The target is a translation initiation factor, or perhaps one domain of it, from the Bacteroidota/Chlorobiota group of bacteria. The binder is a 120-residue nanobody. Every structure and binding effect described here is calculated, and none is measured.

Target sequence: MVSKSHLDAMVTLKVRFEKKGRRGKGVTVVSGFHHTREDLESLARKLKSTCGAGGTVKNETIEIQGDHREKVKALLADMGFNVGK

Starting nanobody: QVQLQESGGGLVQPGGSLRLSCAASGSIFRIFAMGWYRQAPGKQREQVATIYSNGRTEYADSVKGRFTISRDNAKNTVYLQMNSLKPEDTAVYYCNALIIDSSGKFYLSWGQGTQVTVSS

Co-folded model of the target and the binder:
């Protein structure tokens, strides 16, 4: 379904994990946006709420504290985004 | 609930032009992106053009230089200007939008489609 679903998705995003120096600490980073800050803030609120984690909009990306890659990918797909491999 | 309504389709000769419109209405908080897809008989639906909220546009290679997507943010309306039409452009054209509704739910909404037929 992913190969066919990609043809219907209008926005493709990437999700990665970035270590932040301390042992086991890091952030889940969502990128690939071509949107206003207001739109990113709206999406960030939903992602933070669903993950139960803090986060921020930074330089056209969304950072969520901790490693939430699988949950974030699933939520973005349910919202109608395509998530790149 | 959000509804998308296309208009402007029809029958046109090769080399002609059409302008499609798509208006979004209903319980809209934000529109994340709007665009056009098309589906010809026996083929998969394909992206035609997308316009993002920062104004960036993207086009399928097959329509670059001939089609132009634009929007009127005040009216939540997207347009597709189609020039130099070819028989291969014959398809049902669908408007879509990635929307945040007034309850905060994200979803992809689709119009019902408008037929474009390019034939002598």
């Amino acid at each position: 379904m992913v190969s066919k679903s990609h043809l219907d998705a209008m926005v493709t995003l990437k999700v990665r994990f970035e270590k932040k120096g301390r042992r086991g600490k890091g952030v889940t980073v969502v990128s690939g946006f071509h949107h206003t800050r207001e739109d990113l803030e709206s999406l960030a609120r939903k992602l933070k709420s669903t993950c139960g984690a803090g986060g921020t909009v930074k330089n056209e990306t969304i950072e969520i504290q901790g490693d939430h890659r699988e949950k974030v990918k699933a939520l973005l797909a349910d919202m109608g985004f395509n998530v790149g491999k | 609930q959000v509804q998308l309504q296309e208009s402007g389709g029809g029958l046109v000769q090769p080399g002609g032009s059409l302008r499609l419109s798509c208006a979004a209405s209903g319980s809209i908080f934000r529109i994340f992106a709007m665009g056009w897809y098309r589906q010809a008989p026996g083929k998969q639906r394909e992206q035609v053009a997308t316009i993002y909220s920062n104004g960036r546009t993207e086009y399928a290679d097959s329509v670059k230089g001939r089609f132009t997507i634009s929007r009127d943010n005040a009216k939540n309306t997207v347009y597709l200007q189609m020039n130099s039409l070819k028989p291969e452009d014959t398809a049902v054209y669908y408007c879509n939008a990635l929307i945040i509704d007034s309850s905060g739910k994200f979803y992809l909404s689709w119009g019902q489609g408008t037929q474009v037929t390019v034939s002598s």

The site combines target loops (Leu7 to Val11, His34 to Thr36, Gly80 and Phe81) with helical residues (Glu38, Asp39, Ser42, Leu43, Lys46, Asp78 and Met79). Numbering runs sequentially along each chain, without an antibody scheme. Each mutant is compared with the parent sequence, the best design so far. Substituted residues always belong to the binder, and the residues they touch belong to the target.

## Mutant 1: Phe29Asp

What does Phe29Asp do in CDR1, where the phenylalanine only grazes the target's Ser42?

Result: Predicted binding is essentially unchanged, and the parent sequence stays. Asp29 finds no lasting partner, so a marginal contact seems to have been given up at little cost.

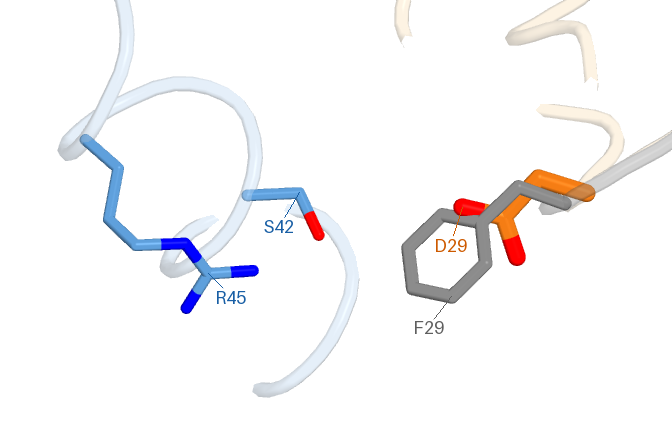
Phe29Asp near Ser42 and Arg45, with the old side chain gray, the new one orange and target residues blue. Throughout, dashed lines are the polar contacts of just the one model drawn; a bond that most other predictions lack is treated as absent in the text.

## Mutant 2: Phe106Gly and Leu108Ile

In CDR3, Phe106 rests on the target's Leu43 and Met79, and Leu108 on Met10. What follows from Phe106Gly with Leu108Ile?

Result: The pair is predicted to stabilize the complex greatly, and this becomes the parent sequence. Gly106 just brushes Asp78, Met79 and Gly80, while Ile108 keeps the Met10 contact. The binder's Ile100 now reaches Met79, and its Trp110 reaches Val2. Removing the ring may let CDR3 settle differently, but neither substitution can be credited alone.

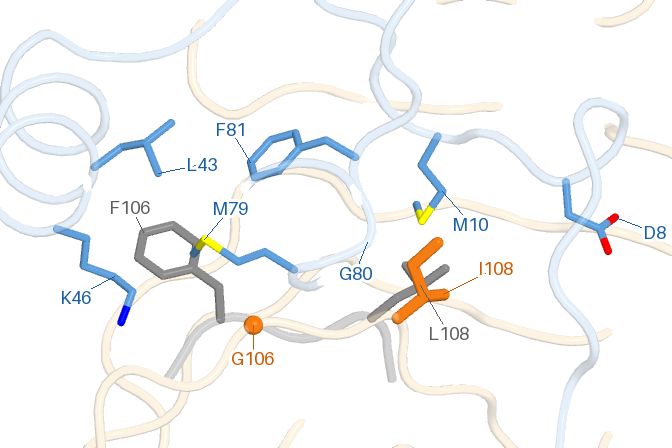
Phe106Gly and Leu108Ile among target residues including Met10, Leu43 and Met79.

## Mutant 3: Tyr52Thr

Tyr52 in CDR2 hydrogen-bonds to the target's Met10 backbone and lies against Val11 and His34. How does Tyr52Thr fare?

Result: It is predicted to diminish binding sharply. Thr52 bonds to the His34 backbone and touches His34 and His35, but the link to Met10 is gone, as is the Met10 contact of the binder's Ile108. Threonine is probably too short to span the two target loops.

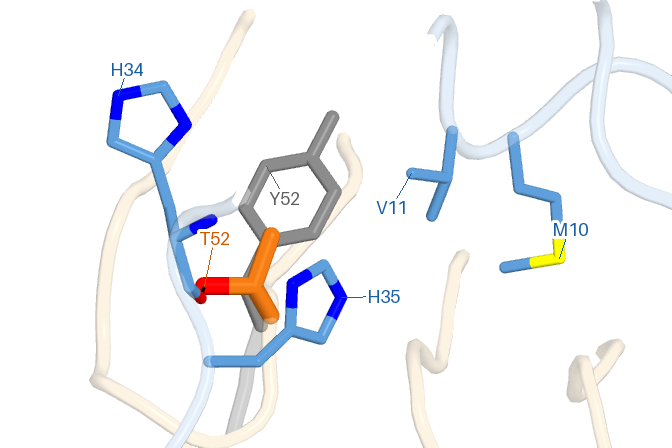
Tyr52Thr beside the target's Met10, Val11, His34 and His35.

## Mutant 4: Arg30Pro and Leu98Ala

Arg30 in CDR1 forms a salt bridge with the target's Asp39 and touches Glu38 and Ser42. Leu98 in CDR3 sits on Val11 and Phe81. What do Arg30Pro and Leu98Ala do together?

Result: They are predicted to destabilize the complex severely, and no reliable pose emerges. Proline removes a charge and alanine removes nonpolar bulk, and either loss could be responsible.

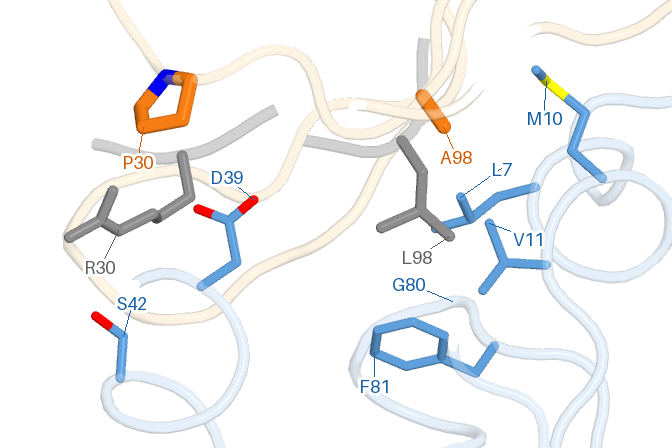
Arg30Pro and Leu98Ala, with target residues including Val11, Asp39 and Phe81.

## Mutant 5: Asn54Arg

Asn54 in CDR2 lies against the target's His34 and His35, making a backbone-to-backbone hydrogen bond with His34. What is the effect of Asn54Arg?

Result: The substitution is predicted to diminish binding greatly. Arg54 still touches both histidines, adds Thr36 and forms a salt bridge with Glu60. However, the backbone bond disappears, and the binder's Ile100 leaves Met79. The new charge pair apparently cannot make up for a disturbed fit.

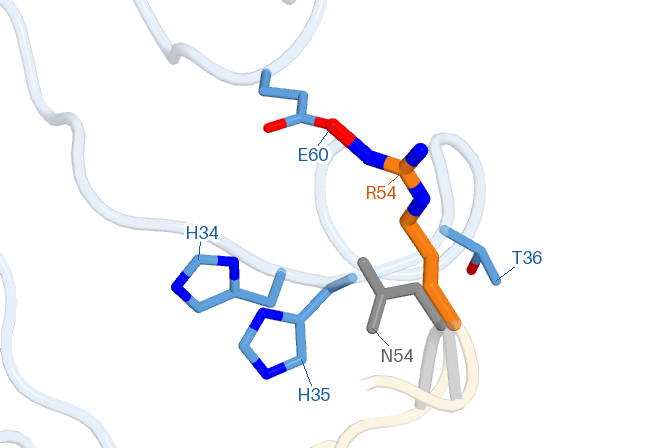
Asn54Arg with the target's His34, His35, Thr36 and Glu60.

## Mutant 6: Arg30Val and Gly104Tyr

Arg30 pairs with the target's Asp39, while the backbone of Gly104 in CDR3 hydrogen-bonds to Lys46. What happens with Arg30Val and Gly104Tyr?

Result: This mutant is predicted to destabilize the complex strongly, leaving its placement uncertain. Valine cannot form the salt bridge, and tyrosine may restrict a turn that glycine allows.

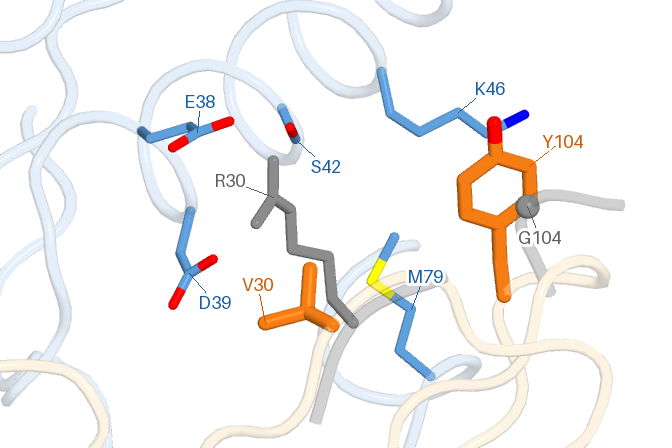
Arg30Val and Gly104Tyr near target residues including Asp39 and Lys46.

## Mutant 7: Ser53Asn and Arg56Pro

In CDR2, Ser53 touches the target's His35 and hydrogen-bonds to Asp39 and the Thr36 backbone, while Arg56 leans on His34. How does the loop respond to Ser53Asn with Arg56Pro?

Result: Together they are predicted to diminish binding steeply, with no trustworthy pose. Asparagine may be too long for serine's bonds, or proline may distort the loop.

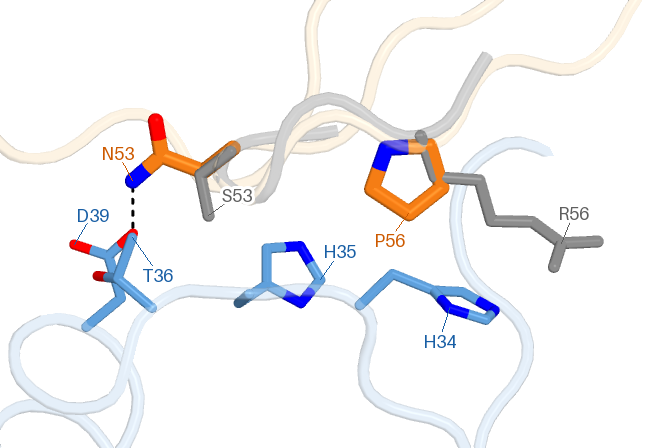
Ser53Asn and Arg56Pro by the target's His34, His35, Thr36 and Asp39.

## Mutant 8: Asn96Ser

Asn96, at the base of CDR3, touches the target's Met10. What does the smaller side chain of Asn96Ser change?

Result: It is predicted to destabilize the complex, and the parent sequence is kept. Ser96 still meets Met10, as the binder's Leu98 now does, but the binder's Tyr37 loses its hydrogen bond to the Asp8 backbone. A small shift along this target loop may be the cause.

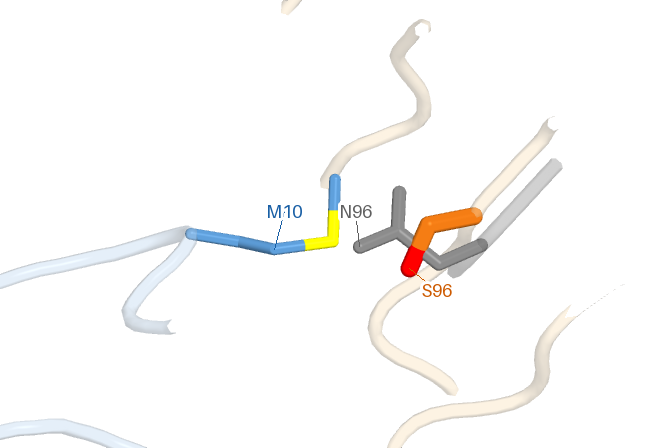
Asn96Ser next to the target's Met10.

## Mutant 9: Phe29Asp

In the current parent sequence, Phe29 rests against the target's Ser42. What does Phe29Asp do in this setting?

Result: Here it is predicted to boost binding, and the mutant becomes the parent sequence. Asp29 hardly touches Ser42, and the binder's Ala33 and Trp110 lose contacts, so the contacts do not explain the gain. The same substitution was neutral before CDR3 changed, which suggests that its effect depends on the background.

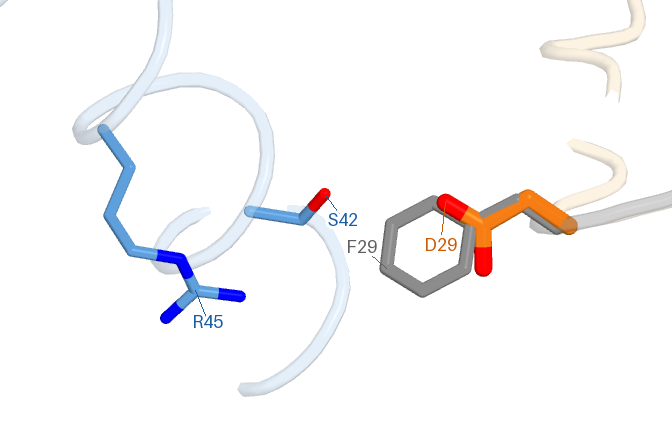
Phe29Asp with the target's Ser42 and Arg45.

## Mutant 10: Leu98Ile

Leu98 nestles against the target's Val11, Gly80 and Phe81. What comes of swapping it for its isomer, Leu98Ile?

Result: This lone substitution is predicted to destabilize the complex severely, and no dependable pose remains. Isoleucine is similarly hydrophobic but branches closer to the backbone, so this patch probably selects for shape.

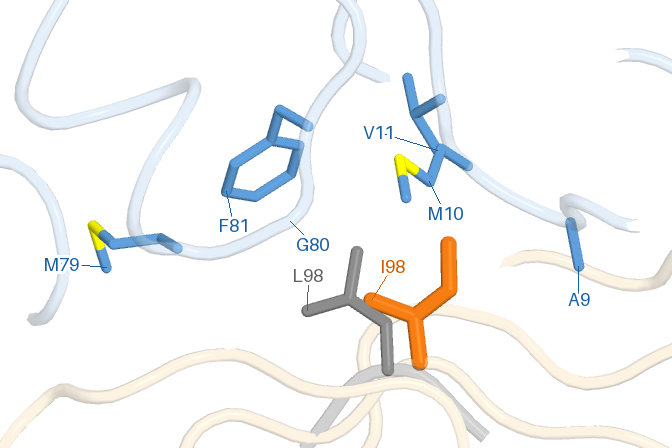
Leu98Ile amid target residues including Val11, Gly80 and Phe81.

## Mutant 11: Arg30Asn

Arg30 bridges to the target's Asp39, touches Glu38 and hydrogen-bonds to Ser42, while lying near the like charge of the target's Arg45. How does the neutral Arg30Asn compare?

Result: It is predicted to diminish binding greatly. Asn30 holds no stable contact, and the binder's Phe32 comes off Phe81. Since only one residue changes, this is direct evidence for the arginine, whose reach and charge likely outweigh any nearby repulsion.

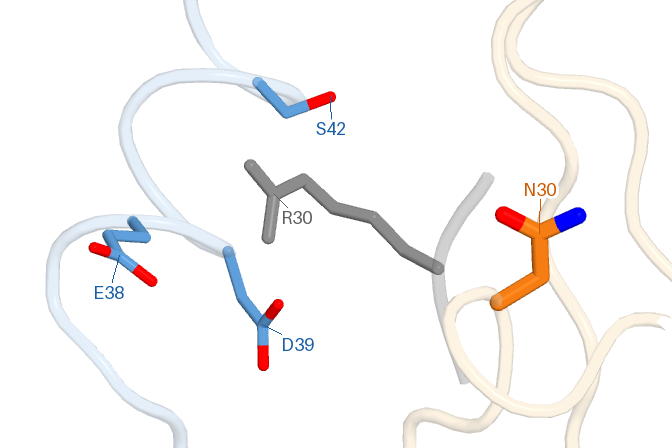
Arg30Asn facing the target's Glu38, Asp39 and Ser42.

## Mutant 12: Tyr52Gln and Ala97Tyr

Tyr52 bonds to the target's Met10 backbone and touches Val11 and His34, whereas Ala97 in CDR3 only skims Met10. What do Tyr52Gln and Ala97Tyr bring?

Result: The combination is predicted to boost binding and becomes the parent sequence. Gln52 keeps the Met10 bond and the His34 contact and adds a hydrogen bond to His35, while Tyr97 remains at the margin. The binder's Asp29 now bonds to Ser42, and its Arg30 to Thr36. Glutamine plausibly has the reach that threonine lacked, although Tyr97 may also contribute.

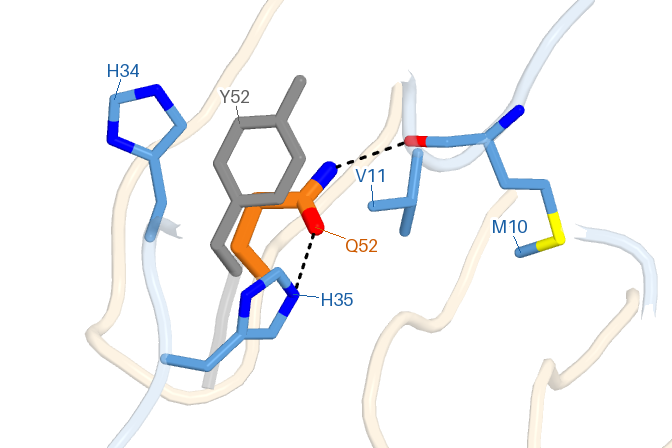
Tyr52Gln among the target's Met10, Val11, His34 and His35.

## Mutant 13: Arg30Glu and Leu98Gly

Arg30 now engages the target's Thr36, Glu38, Asp39 and Ser42, and Leu98 covers Val11 and Phe81. Where do Arg30Glu and Leu98Gly lead?

Result: They are predicted to destabilize the complex drastically, with no credible pose. Glutamate would bring a negative charge to an acidic surface, and glycine would leave the hydrophobic patch uncovered.

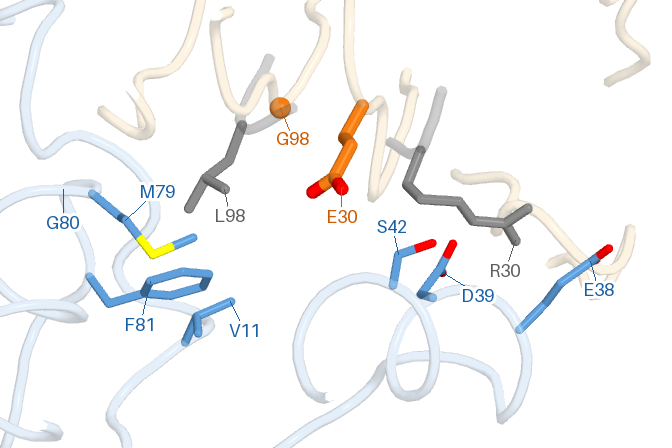
Arg30Glu and Leu98Gly, with target residues including Val11, Glu38, Asp39 and Phe81.

## Mutant 14: Gly35Ser and Leu98Phe

Gly35 in CDR1 makes glancing contact with the target's Met10, and Leu98 lies on Val11 and Phe81. What happens when Gly35Ser and Leu98Phe enlarge both?

Result: The mutant is predicted to diminish binding heavily and cannot be placed with confidence. Crowding is a reasonable guess, though it could arise at either position.

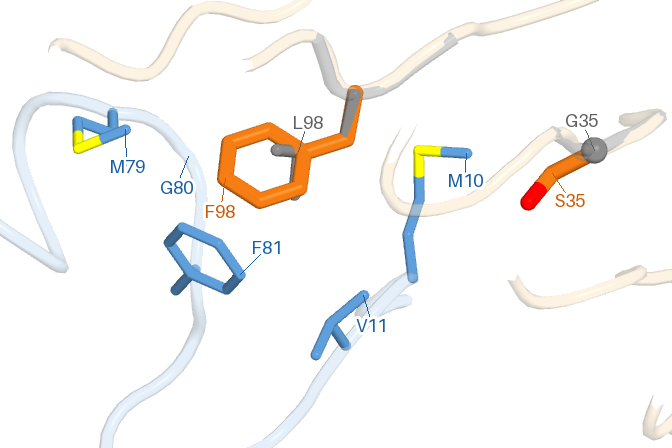
Gly35Ser and Leu98Phe laid onto the parent's pose, near the target's Met10, Val11 and Phe81.

## Mutant 15: Arg30Lys and Asn96Met

Arg30 holds the target's Asp39 and Thr36, and Asn96 touches Met10. How do Arg30Lys, which keeps the charge, and Asn96Met perform?

Result: This pair is predicted to destabilize the complex greatly, and the pose is unresolved. Lysine lacks arginine's broad hydrogen-bonding group, but the longer Met96 could equally be at fault.

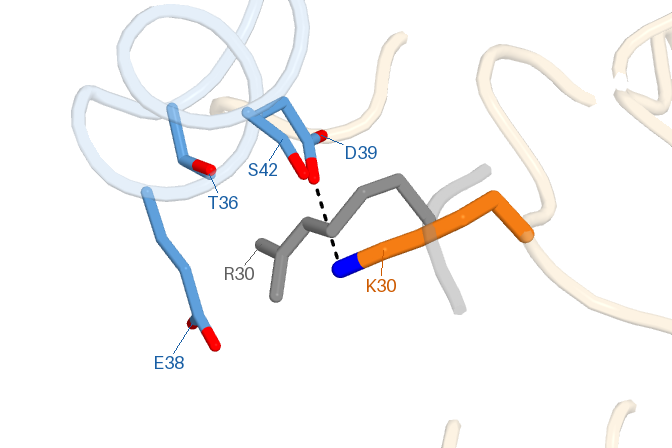
Arg30Lys opposite the target's Thr36, Glu38, Asp39 and Ser42.

## Mutant 16: Ser53Tyr and Gly106Arg

Ser53 hydrogen-bonds to the target's Asp39, and Gly106 lightly touches Asp78 and Met79. What results from Ser53Tyr with Gly106Arg?

Result: They are predicted to diminish binding markedly, and the nanobody adopts a different pose. Tyr53 rests on Thr36 without the Asp39 bond. Arg106 contacts Val11 and Phe81 and bonds to His35 and the Met79 backbone. One or both side chains probably do not fit the earlier arrangement.

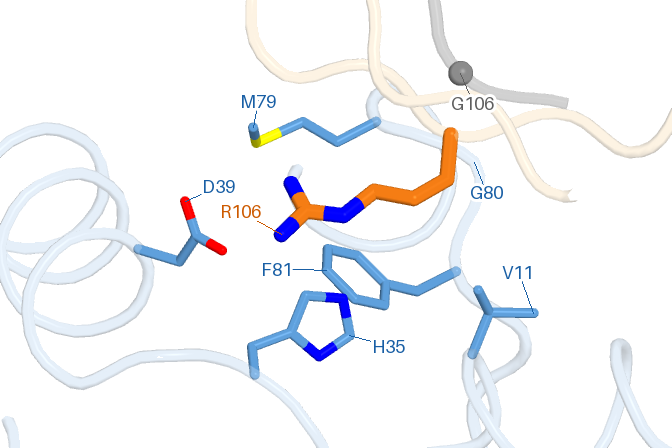
Gly106Arg near the target's Val11, His35, Met79 and Phe81, with the old binder laid onto the new pose.

## Mutant 17: Phe32Leu and Ile100Leu

Phe32 in CDR1 sits among the target's His35, Asp39, Leu43 and Phe81, with its backbone bonded to His35. Ile100 touches Met79. What do Phe32Leu and Ile100Leu change?

Result: These substitutions are predicted to destabilize the complex strongly. Leu32 retains the backbone bond but no longer reaches Leu43, and Leu100 moves from Met79 to Ser42 and Leu43. The binder's Asp29 and Arg30 lose their bonds to Ser42 and Thr36. Altered nonpolar packing seems to unsettle the polar contacts nearby.

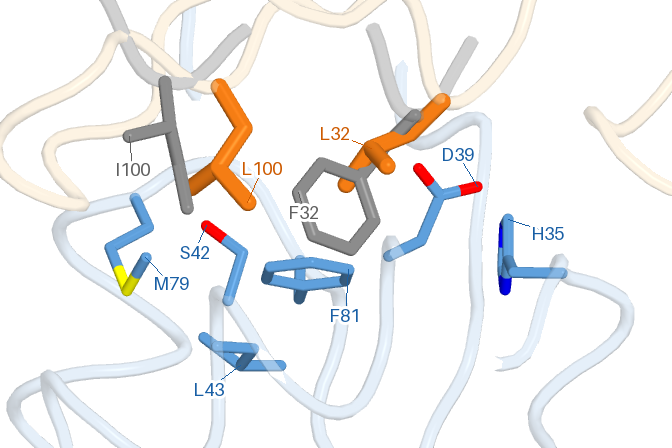
Phe32Leu and Ile100Leu with target residues including His35, Leu43, Met79 and Phe81.

## Mutant 18: Arg30Val and Gly104Glu

Arg30 pairs with the target's Asp39, and the Gly104 backbone bonds to Lys46. What is the net effect of Arg30Val and Gly104Glu?

Result: The mutant is predicted to diminish binding sharply, and no convincing pose is found. Glutamate could in principle attract Lys46, but losing the arginine may be enough to explain the outcome.

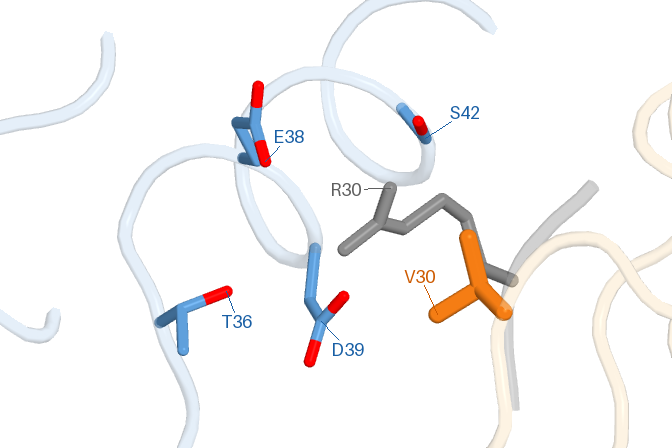
Arg30Val beside the target's Thr36, Glu38, Asp39 and Ser42.

## Mutant 19: Ala33Pro

Ala33 in CDR1 rests on the target's Met10. What does Ala33Pro do there?

Result: Proline is predicted to destabilize the complex severely, leaving no well-defined pose. It removes a backbone hydrogen-bond donor and constrains the chain, perhaps displacing the binder's neighboring Phe32.

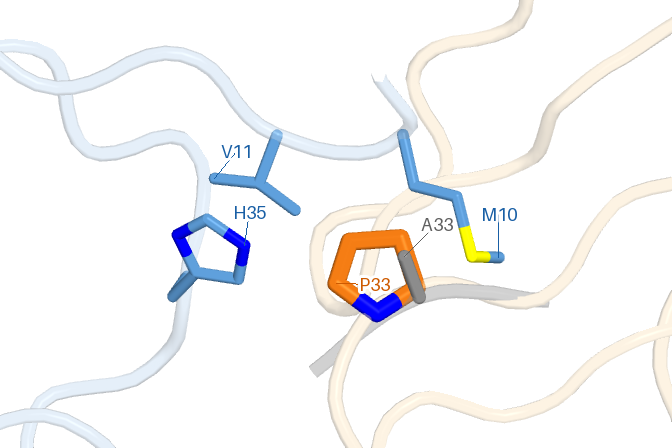
Ala33Pro laid onto the parent's pose, by the target's Met10, Val11 and His35.

## What the target wants

The best design is mutant 12, carrying Phe29Asp, Tyr52Gln, Ala97Tyr, Phe106Gly and Leu108Ile. Its interface is modelled with confidence, and it is predicted to bind far better than the starting nanobody.

Its sequence: QVQLQESGGGLVQPGGSLRLSCAASGSIDRIFAMGWYRQAPGKQREQVATIQSNGRTEYADSVKGRFTISRDNAKNTVYLQMNSLKPEDTAVYYCNYLIIDSSGKGYISWGQGTQVTVSS

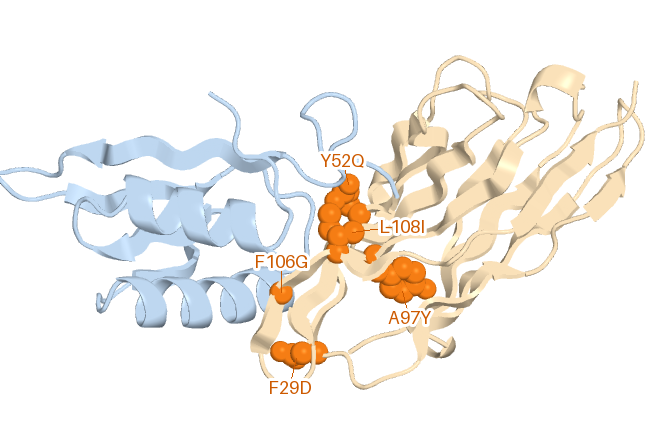
The whole final complex, with the target pale blue, the binder pale orange and side chains that differ from the start as orange spheres.

The predictions favor arginine at binder position 30, against the target's Asp39, and leucine at 98, on Val11 and Phe81. They favor a side chain at 52 long enough to bond to the Met10 backbone, asparagine at 54 beside His34, and alanine at 33 and asparagine at 96 against Met10. Asp29 helps once CDR3 has changed.

Support for the binder's other positions comes from paired substitutions and is less certain. It points to an aromatic Phe32 reaching the target's Leu43 and Phe81, a small polar Ser53 bonding to Asp39, Ile100 on Met79, Ile108 on Met10, and glycines at 104 and 106.

The predictions argue against removing the charge at 30, reshaping the side chain at 98, shortening 52 to threonine, placing proline at 33, or trading the backbone bond at 54 for a salt bridge.